# Side-chain replacements in a minibinder against a nucleotidyl transferase domain

The starting design was a helical minibinder of 65 residues, modelled against a polymerase nucleotidyl transferase domain-containing protein from Rhodospirillales. It sat with its first helix and the following loop against the target. All structures and outcomes described here were computed rather than measured, so the effects on binding, however plausible, remain predictions.

Target sequence: MLKPGQVYVGEMKERRRPARGRPNVVDVTLRVPADKVEAVKSYAGRVSRQRQSITRDEVMAALRAHADIFRRFGVKGASLFGSVVRDEARPMSDVDLMVEFLPGQPGGLFRYVELKHALEGVLGRPVDLITKNNIKPRLKARILAECLPVFGDEVCEP

Starting design: DSRARRLLRKYKDALRSLPKGFDVEGFRDEFIEDFRRQMKEIGYSELTDEYIDDLEKAFNEVINR

Here is the predicted structure of the unmutated complex.
């Protein structure tokens, strides 16, 4: 049984990489400093998920399990839209998310980018983050019509 | 690169990361005022107008994509 701060170092049957095309799955064990274990696990998870489709229900569950992220950045409400809501997302499709912030939030451009990166970490794929107040007018009706709430106050209303 | 050029690069990268459904044109004034504030905080107020010209070019590229 591995202790905290240790990752299994094991022999792999094959260590080659394909030139391109199909991924191979292998077990890897590494020795890492204890304060880096979560960073390494997070990176490995993100790389592994890059080759998989994600369903609407998986996105919903992941976002709801990490609702503290929305609170930390002053998000009043958040909703999914786009291909994930329609269950038409392809492998490596961006996750489309619309948010509304509490007044005075998120506290500048870099806080907005930090929120985007945190959500990408949770979902293991790119997130297209828009705000309700910054939607191109001609797209607004379509986005609100397919909107699916995931956090906080309803943002799908006009 | 200097701190000011690094800051300018960060703003251009952030602008280019905005999705196509984002109303970049409606966001312009808020974005530029945030940049002015940050340039003032690092002591480079005198270079701000020159750098804003560069940001405006990046805005036009993103708006027209």
């Amino acid at each position: 049984m591995l202790k905290p701060g240790q990752v299994y170092v094991g022999e792999m049957k094959e260590r080659r990489r394909p030139a391109r095309g199909r991924p191979n799955v292998v077990d890897v064990t590494l020795r890492v400093p204890a304060d880096k274990v979560e960073a390494v696990k997070s990176y490995a998870g993100r790389v592994s998920r890059q080759r998989q489709s994600i369903t609407r229900d998986e996105v919903m569950a992941a976002l709801r399990a990490h609702a503290d992220i929305f609170r930390r950045f002053g998000v009043k409400g958040a909703s999914l839209f786009g291909s994930v809501v329609r269950d038409e997302a392809r492998p490596m499709s961006d996750v489309d998310l619309m948010v509304e912030f509490l007044p005075g939030q998120p506290g500048g451009l870099f806080r907005y980018v930090e929120l985007k990166h945190a959500l990408e970490g949770v979902l293991g794929r790119p997130v297209d983050l828009i705000t309700k107040n910054n939607i191109k007018p001609r797209l607004k009706a379509r986005i609100l019509a397919e909107c699916l709430p995931v956090f906080g106050d309803e943002v799908c209303e006009p | 690169d200097s701190r000011a050029r690094r800051l300018l690069r960060k703003y251009k990268d952030a602008l280019r990361s905005l999705p196509k459904g984002f109303d970049v044109e409606g966001f312009r004034d808020e974005f530029i005022e945030d940049f002015r504030r940050q340039m003032k905080e690092i002591g480079y107020s005198e270079l701000t107008d020159e750098y804003i010209d560069d940001l405006e070019k990046a805005f036009n590229e993103v708006i027209n994509r």

On the binder's first helix, Leu7, Lys10 and Tyr11 lay against target Phe110, while Tyr11 and Ala14 met target Leu109. In the binder's loop, Leu18 and Phe22 rested on target Tyr112, Phe22 also reached Asn134, and Pro19 lay along the target strand from Asp128 to Ile130. Binder Lys20 and Gly21 hydrogen-bonded to target Lys136, and Asp23 touched that lysine while forming a main-chain hydrogen bond with Asn134.

Each candidate was made from, and compared with, the best design up to that point, called the parent sequence. Throughout, residues numbered above 100 belong to the target and the rest to the binder.

1. The candidate carrying L7Y, Y11H, A14K and F22K came out behind in the prediction. The original residues had covered Leu109, Phe110 and Tyr112, and the new sequence could not be placed reliably on the target. Bringing polar and charged groups to this largely hydrophobic surface probably carried a cost, although no single replacement could be blamed.

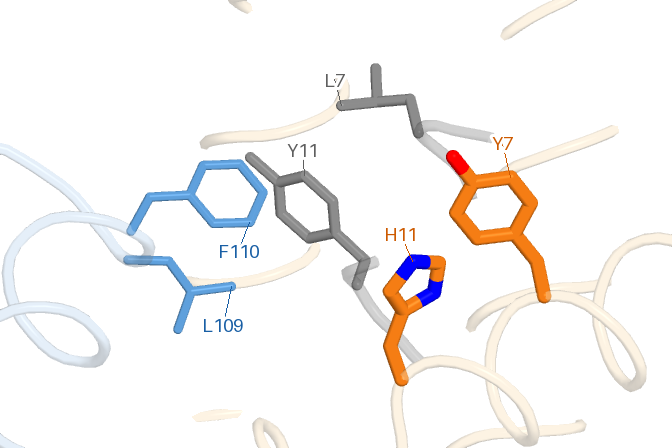
Replacements L7Y and Y11H near target Leu109 and Phe110, laid onto the parent's pose, with old side chains gray, new ones orange and target residues blue. Throughout, dashed lines are the polar contacts of just the one model drawn; the text follows the consensus of the predictions, so the two can differ.

2. With S17Y, G21I, F22L and D23V, the modelled interaction became weaker. Ser17 had only grazed Lys116, but Gly21 and Asp23 had paired their main chain with Lys136 and Asn134 on either side of Phe22. No dependable pose emerged. Isoleucine and valine, which branch close to the backbone, may have disfavored the loop shape needed for those bonds.

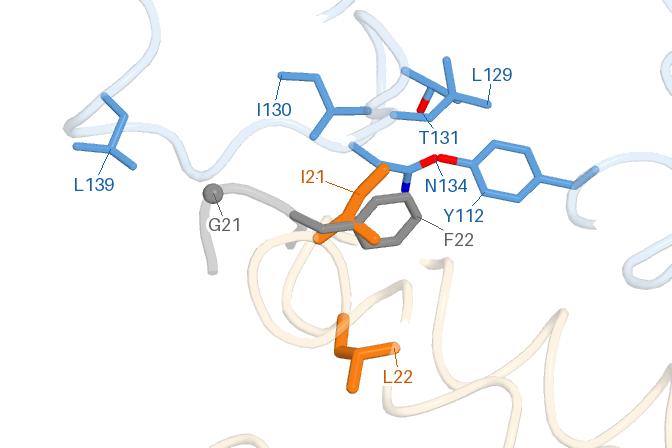
G21I and F22L laid onto the parent's pose, near target Tyr112, Ile130 and Asn134.

3. The pair L18Y and D34S also fell behind the parent sequence in the prediction. Leu18 had rested against Tyr112, and Asp34, on the second helix, had lain at the edge of Gly108 and Leu109. The candidate's position was uncertain, so either a poorly fitting ring at 18 or the loss of the carboxylate at 34 could have been responsible.

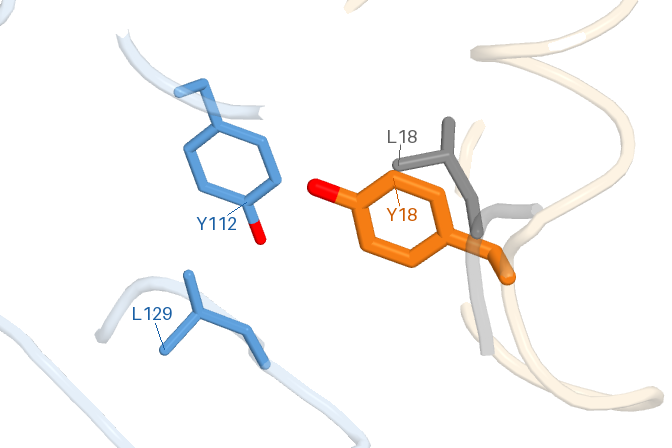
L18Y superimposed on the parent's pose, with target Tyr112 and Leu129.

4. Replacements S17T and F22M strengthened the modelled interaction, and this candidate became the parent sequence. Thr17 brushed Val113 as well as Lys116, while Met22 kept the contact with Tyr112 but gave up Asn134. Elsewhere, Phe27 reached Thr131, and Asp34 gained a hydrogen bond to the backbone of Leu109. A flexible methionine may have let the second helix settle closer than the rigid ring had, though the two replacements were not separated.

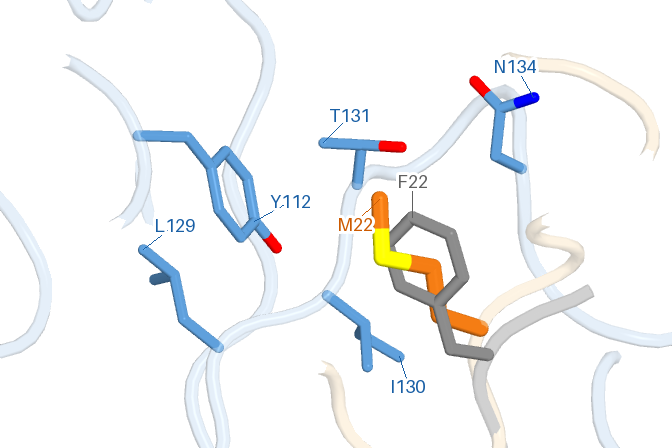
F22M among target Tyr112, Leu129, Ile130, Thr131 and Asn134.

5. Combining F27Y with Q38V gave a weaker modelled interaction. In the parent sequence, Phe27 lay against Thr131 and Asn134, and Gln38 against Phe110, whereas the candidate had no trustworthy placement. The added hydroxyl might have lacked room, or the short valine might have failed to reach the target's ring.

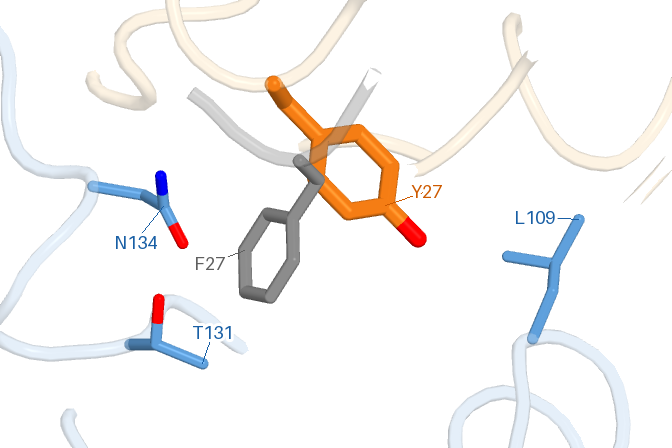
F27Y with target Leu109, Thr131 and Asn134.

6. A14V with L15V came out far behind in the prediction. Ala14 had fitted against Leu109 and Phe110, with Leu15 also touching Leu109, and the model could not confidently dock the new sequence. Valine preserved the hydrophobic character, which suggested a problem of shape: it added bulk at 14, shortened the reach at 15 and suits a helix less well than either original residue.

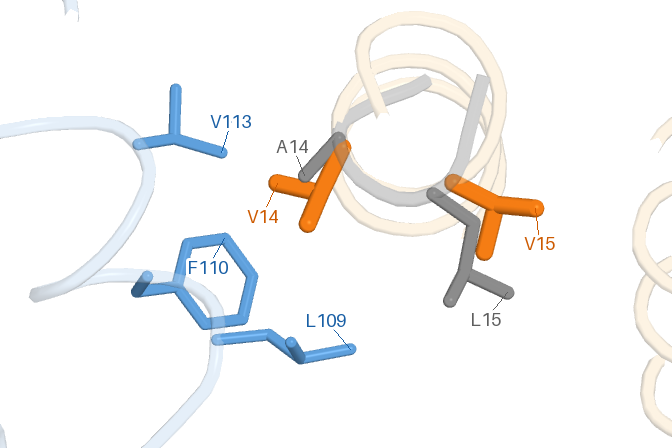
A14V and L15V beside target Leu109, Phe110 and Val113.

7. The modelled interaction was much weaker after L18V and M22I. Leu18 had bridged Leu109 and Tyr112, and Met22 had met the same tyrosine. No reliable complex was obtained. Both new side chains branch near the backbone and have less reach, so they may have been unable to cover the tyrosine ring in the same way.

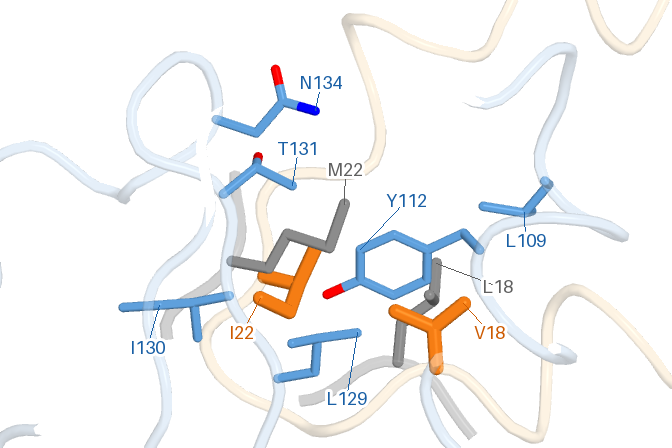
M22I and L18V with target Leu109, Tyr112, Ile130 and Asn134.

8. A candidate with Y11F, K20M, M22A and D34L finished well behind the parent sequence in the prediction, and its pose was unresolved. Tyr11 had covered Leu109 and Phe110, and Lys20 had hydrogen-bonded to Lys136 through the backbone. Alanine removed most of the side chain that had met Tyr112, while leucine could not reproduce the carboxylate's bond to the Leu109 backbone. Any of these changes could have contributed.

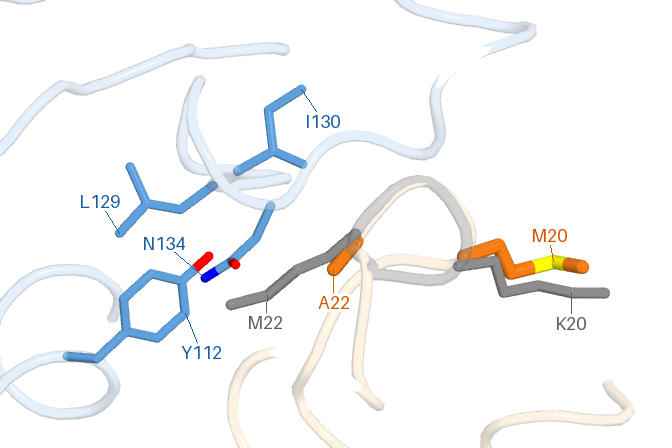
M22A and K20M near target Tyr112, Leu129, Ile130 and Asn134.

9. K10T and L15E together weakened the modelled interaction sharply. Lys10 had lain against Phe110 and Leu15 against Leu109, but the candidate could not be positioned with confidence. Threonine lacks the long carbon chain that lysine can lay across a ring, and glutamate brought a charge to a hydrophobic contact, so both were plausible liabilities.

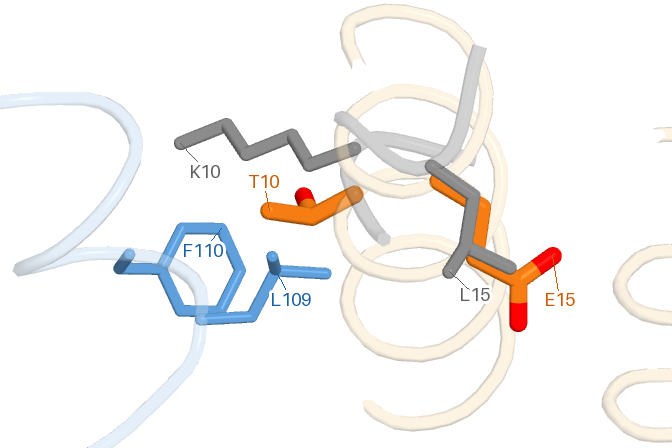
K10T and L15E alongside target Leu109 and Phe110.

10. The set L18F, F27Q, F31M and D34I came out far behind in the prediction, without a credible pose. Three of the original residues had converged on Leu109: Leu18 and Phe31 by hydrophobic contact, and Asp34 by its hydrogen bond. Phe27 had met Thr131 and Asn134. Reshaping so much of the pocket around the target's leucine may have spoiled its fit.

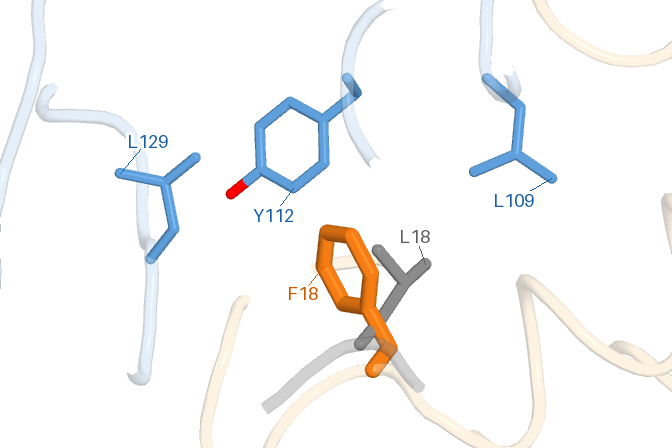
L18F laid onto the parent's pose, with target Leu109, Tyr112 and Leu129.

11. With L7Q, L15N, P19M and F27Y, the modelled interaction was much weaker and the binding arrangement uncertain. Polar amides took the place of the leucines that had touched Phe110 and Leu109, and Phe27 gained a hydroxyl beside Thr131 and Asn134. Removing Pro19 may also have loosened the loop where it followed Asp128, Leu129 and Ile130, since proline restricts backbone motion.

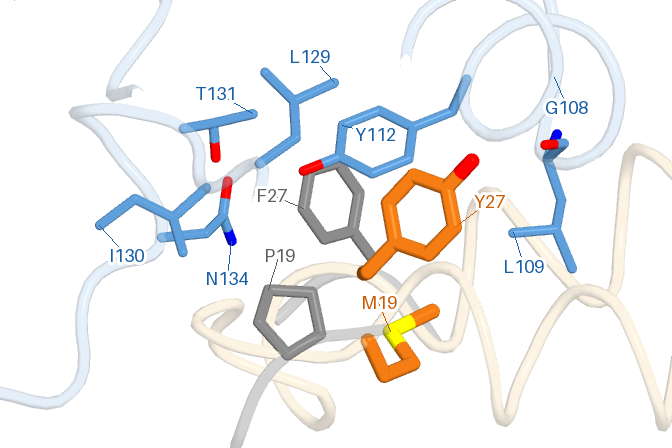
P19M and F27Y superimposed on the parent's pose, near target Leu129, Ile130, Thr131 and Asn134.

12. K10R and K20R made the modelled interaction much stronger, and both were carried into a new parent sequence. Arg10 still lay against Phe110, and Arg20 kept the backbone hydrogen bond to Lys136. Nearby, Met22 gained Ile130 and Asn134, Phe27 exchanged Thr131 for Asn133, and Asp23 lost its packing contact with Asn134. Arginine's flat, charged end group can stack on an aromatic ring, which might have helped at Phe110. These modest shifts did not, however, explain the size of the gain or show which arginine mattered.

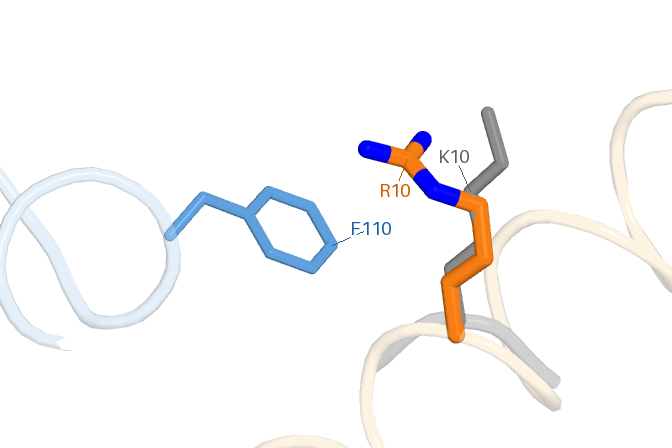
K10R next to target Phe110.

13. The candidate with F27Y and R37Y dropped far behind in the prediction. Phe27 had contacted Asn133 and Asn134, while Arg37 had only skimmed Gly107 and Gly108. No confident placement was found. Tyrosine at 27 had now appeared in three losing candidates, which cast suspicion on its hydroxyl, but it had always been accompanied by other replacements.

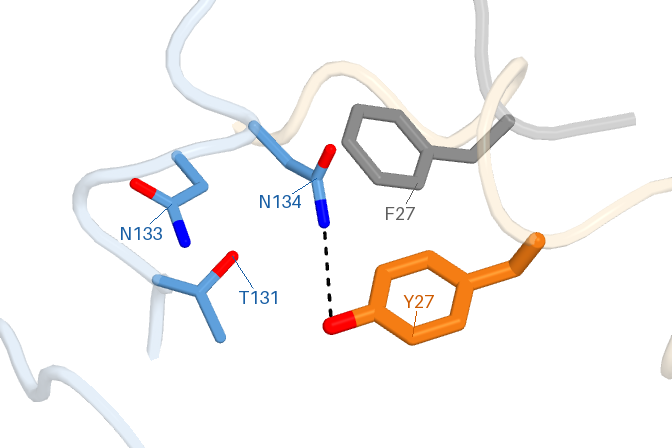
F27Y facing target Thr131, Asn133 and Asn134.

14. M22L and Q38E weakened the modelled interaction. Leu22 kept methionine's contacts with Tyr112, Ile130 and Asn134 and added Thr131, while Glu38 remained against Phe110. Asp23 regained its packing against Asn134, and Phe27 lost Asn133. The contacts did not account for the outcome. A negative charge beside the aromatic ring or a less adaptable side chain at 22 might have been the cause.

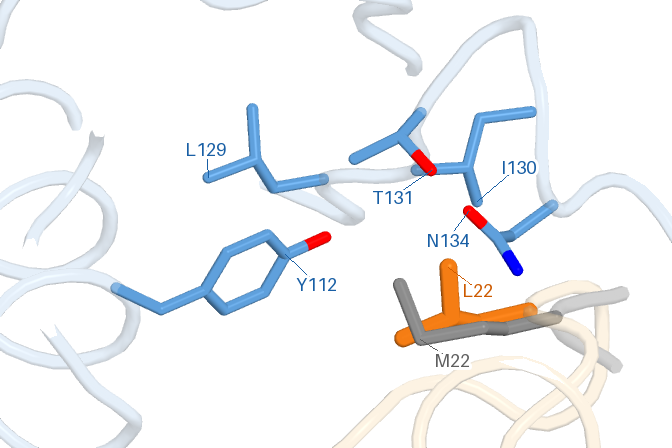
M22L with target Tyr112, Ile130, Thr131 and Asn134.

15. The prediction placed R10Y with L15W far behind the parent sequence and offered no reliable pose. Arg10 had met Phe110, and Leu15 had met Leu109. Although aromatic side chains often suit hydrophobic surfaces, tryptophan may have been too large for the leucine's space, and tyrosine gave up the positive charge beside the target's ring.

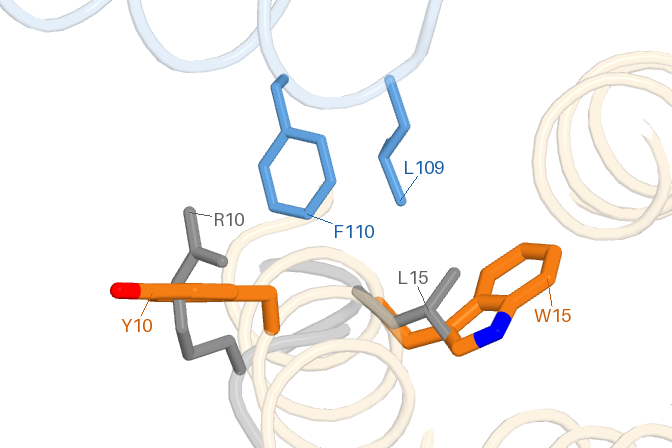
R10Y and L15W near target Leu109 and Phe110.

16. A much weaker modelled interaction followed R10M, A14I, L15M and F31E. All four original residues had touched Leu109 or Phe110, and the candidate could not be seated with any certainty. Isoleucine probably crowded the space that alanine had filled, while glutamate put a charge where Phe31 had offered a hydrophobic face. The effect of the two methionines could not be distinguished.

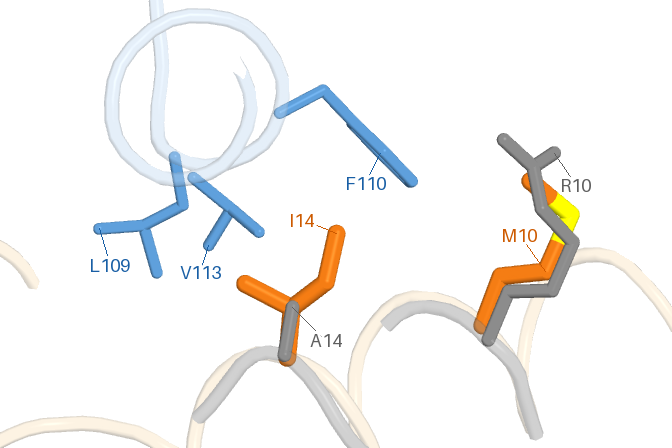
A14I and R10M beside target Leu109, Phe110 and Val113.

17. D23N and D34P left the candidate far behind in the prediction. Asn23 preserved the main-chain bond to Asn134 and the contact with Lys136, and it also packed against Asn134. Pro34, by contrast, lost both Gly108 and the hydrogen bond to Leu109. Although Phe27 gained Tyr112, Leu7 parted from Phe110, and Tyr11 and Leu15 from Leu109. This pattern pointed toward the proline, which cannot replace the carboxylate and tends to distort helices, but the loss of charge at 23 could not be excluded.

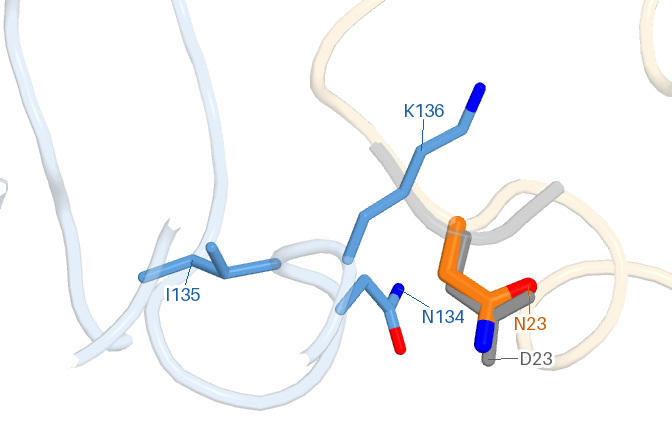
D23N with target Asn134, Ile135 and Lys136.

18. The candidate carrying A14S, F27M, K57R and N60D came out ahead in the prediction and was retained. Ser14 kept alanine's contacts with Leu109 and Phe110, presumably because it was still small. Met27 touched Asn134 but not Asn133, and Met22 lost its contact with Asn134. Positions 57 and 60, on the third helix, made no lasting contact with the target before or after. The contacts therefore left the gain unexplained, and no single replacement could be credited.

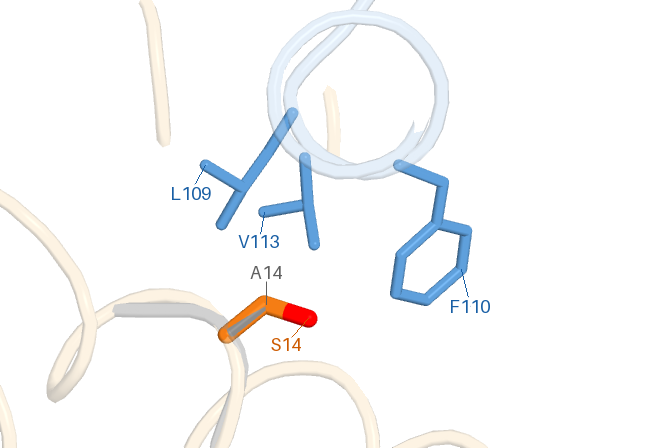
A14S beside target Leu109, Phe110 and Val113.

This last candidate was the best design overall, with a confidently modelled interface and a predicted interaction much stronger than that of the starting design. It carried K10R, A14S, S17T, K20R, F22M, F27M, K57R and N60D.

Final design: DSRARRLLRRYKDSLRTLPRGMDVEGMRDEFIEDFRRQMKEIGYSELTDEYIDDLERAFDEVINR

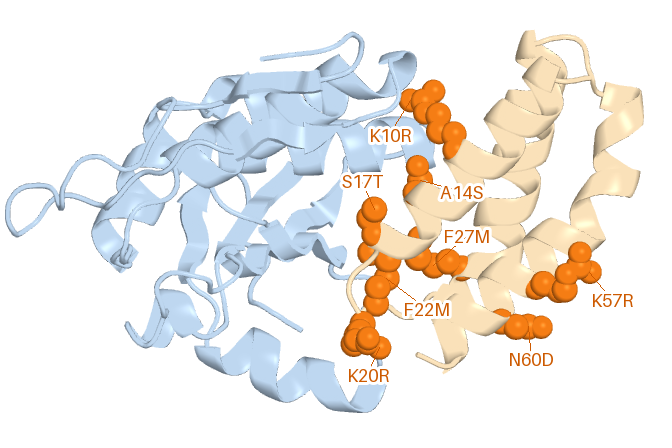
The whole final complex, with the target pale blue, the binder pale orange and the side chains that differ from the start shown as orange spheres.

Taken together, the predictions favored a binder that enclosed target Leu109 and Phe110 between two helices. Leu7, Tyr11, Leu15 and Phe31 supplied the hydrophobic surface, with arginine at 10 and glutamine at 38 against the Phe110 ring. Position 14 appeared to need a small side chain, either alanine or serine. On the second helix, Asp34 and Arg37 hydrogen-bonded to the target backbone at Leu109 and Gly107, and flexible Met27 met Asn134.

In the loop, the predictions favored Leu18 and Met22 against target Tyr112, with Pro19 along the neighboring strand. Arg20, Gly21 and Asp23 held Lys136 and Asn134 through backbone hydrogen bonds, which probably depended on preserving the loop's shape.

Because every candidate changed several residues, the features to avoid were inferred from combinations. The predictions went against larger side chains at 14, any tested substitute for leucine at 15 or 18, tyrosine at 27, added negative charge beside Leu109 or Phe110, and removal of the aspartate at 34. They favored close-fitting, mostly conservative replacements over simply adding bulk or hydrophobicity.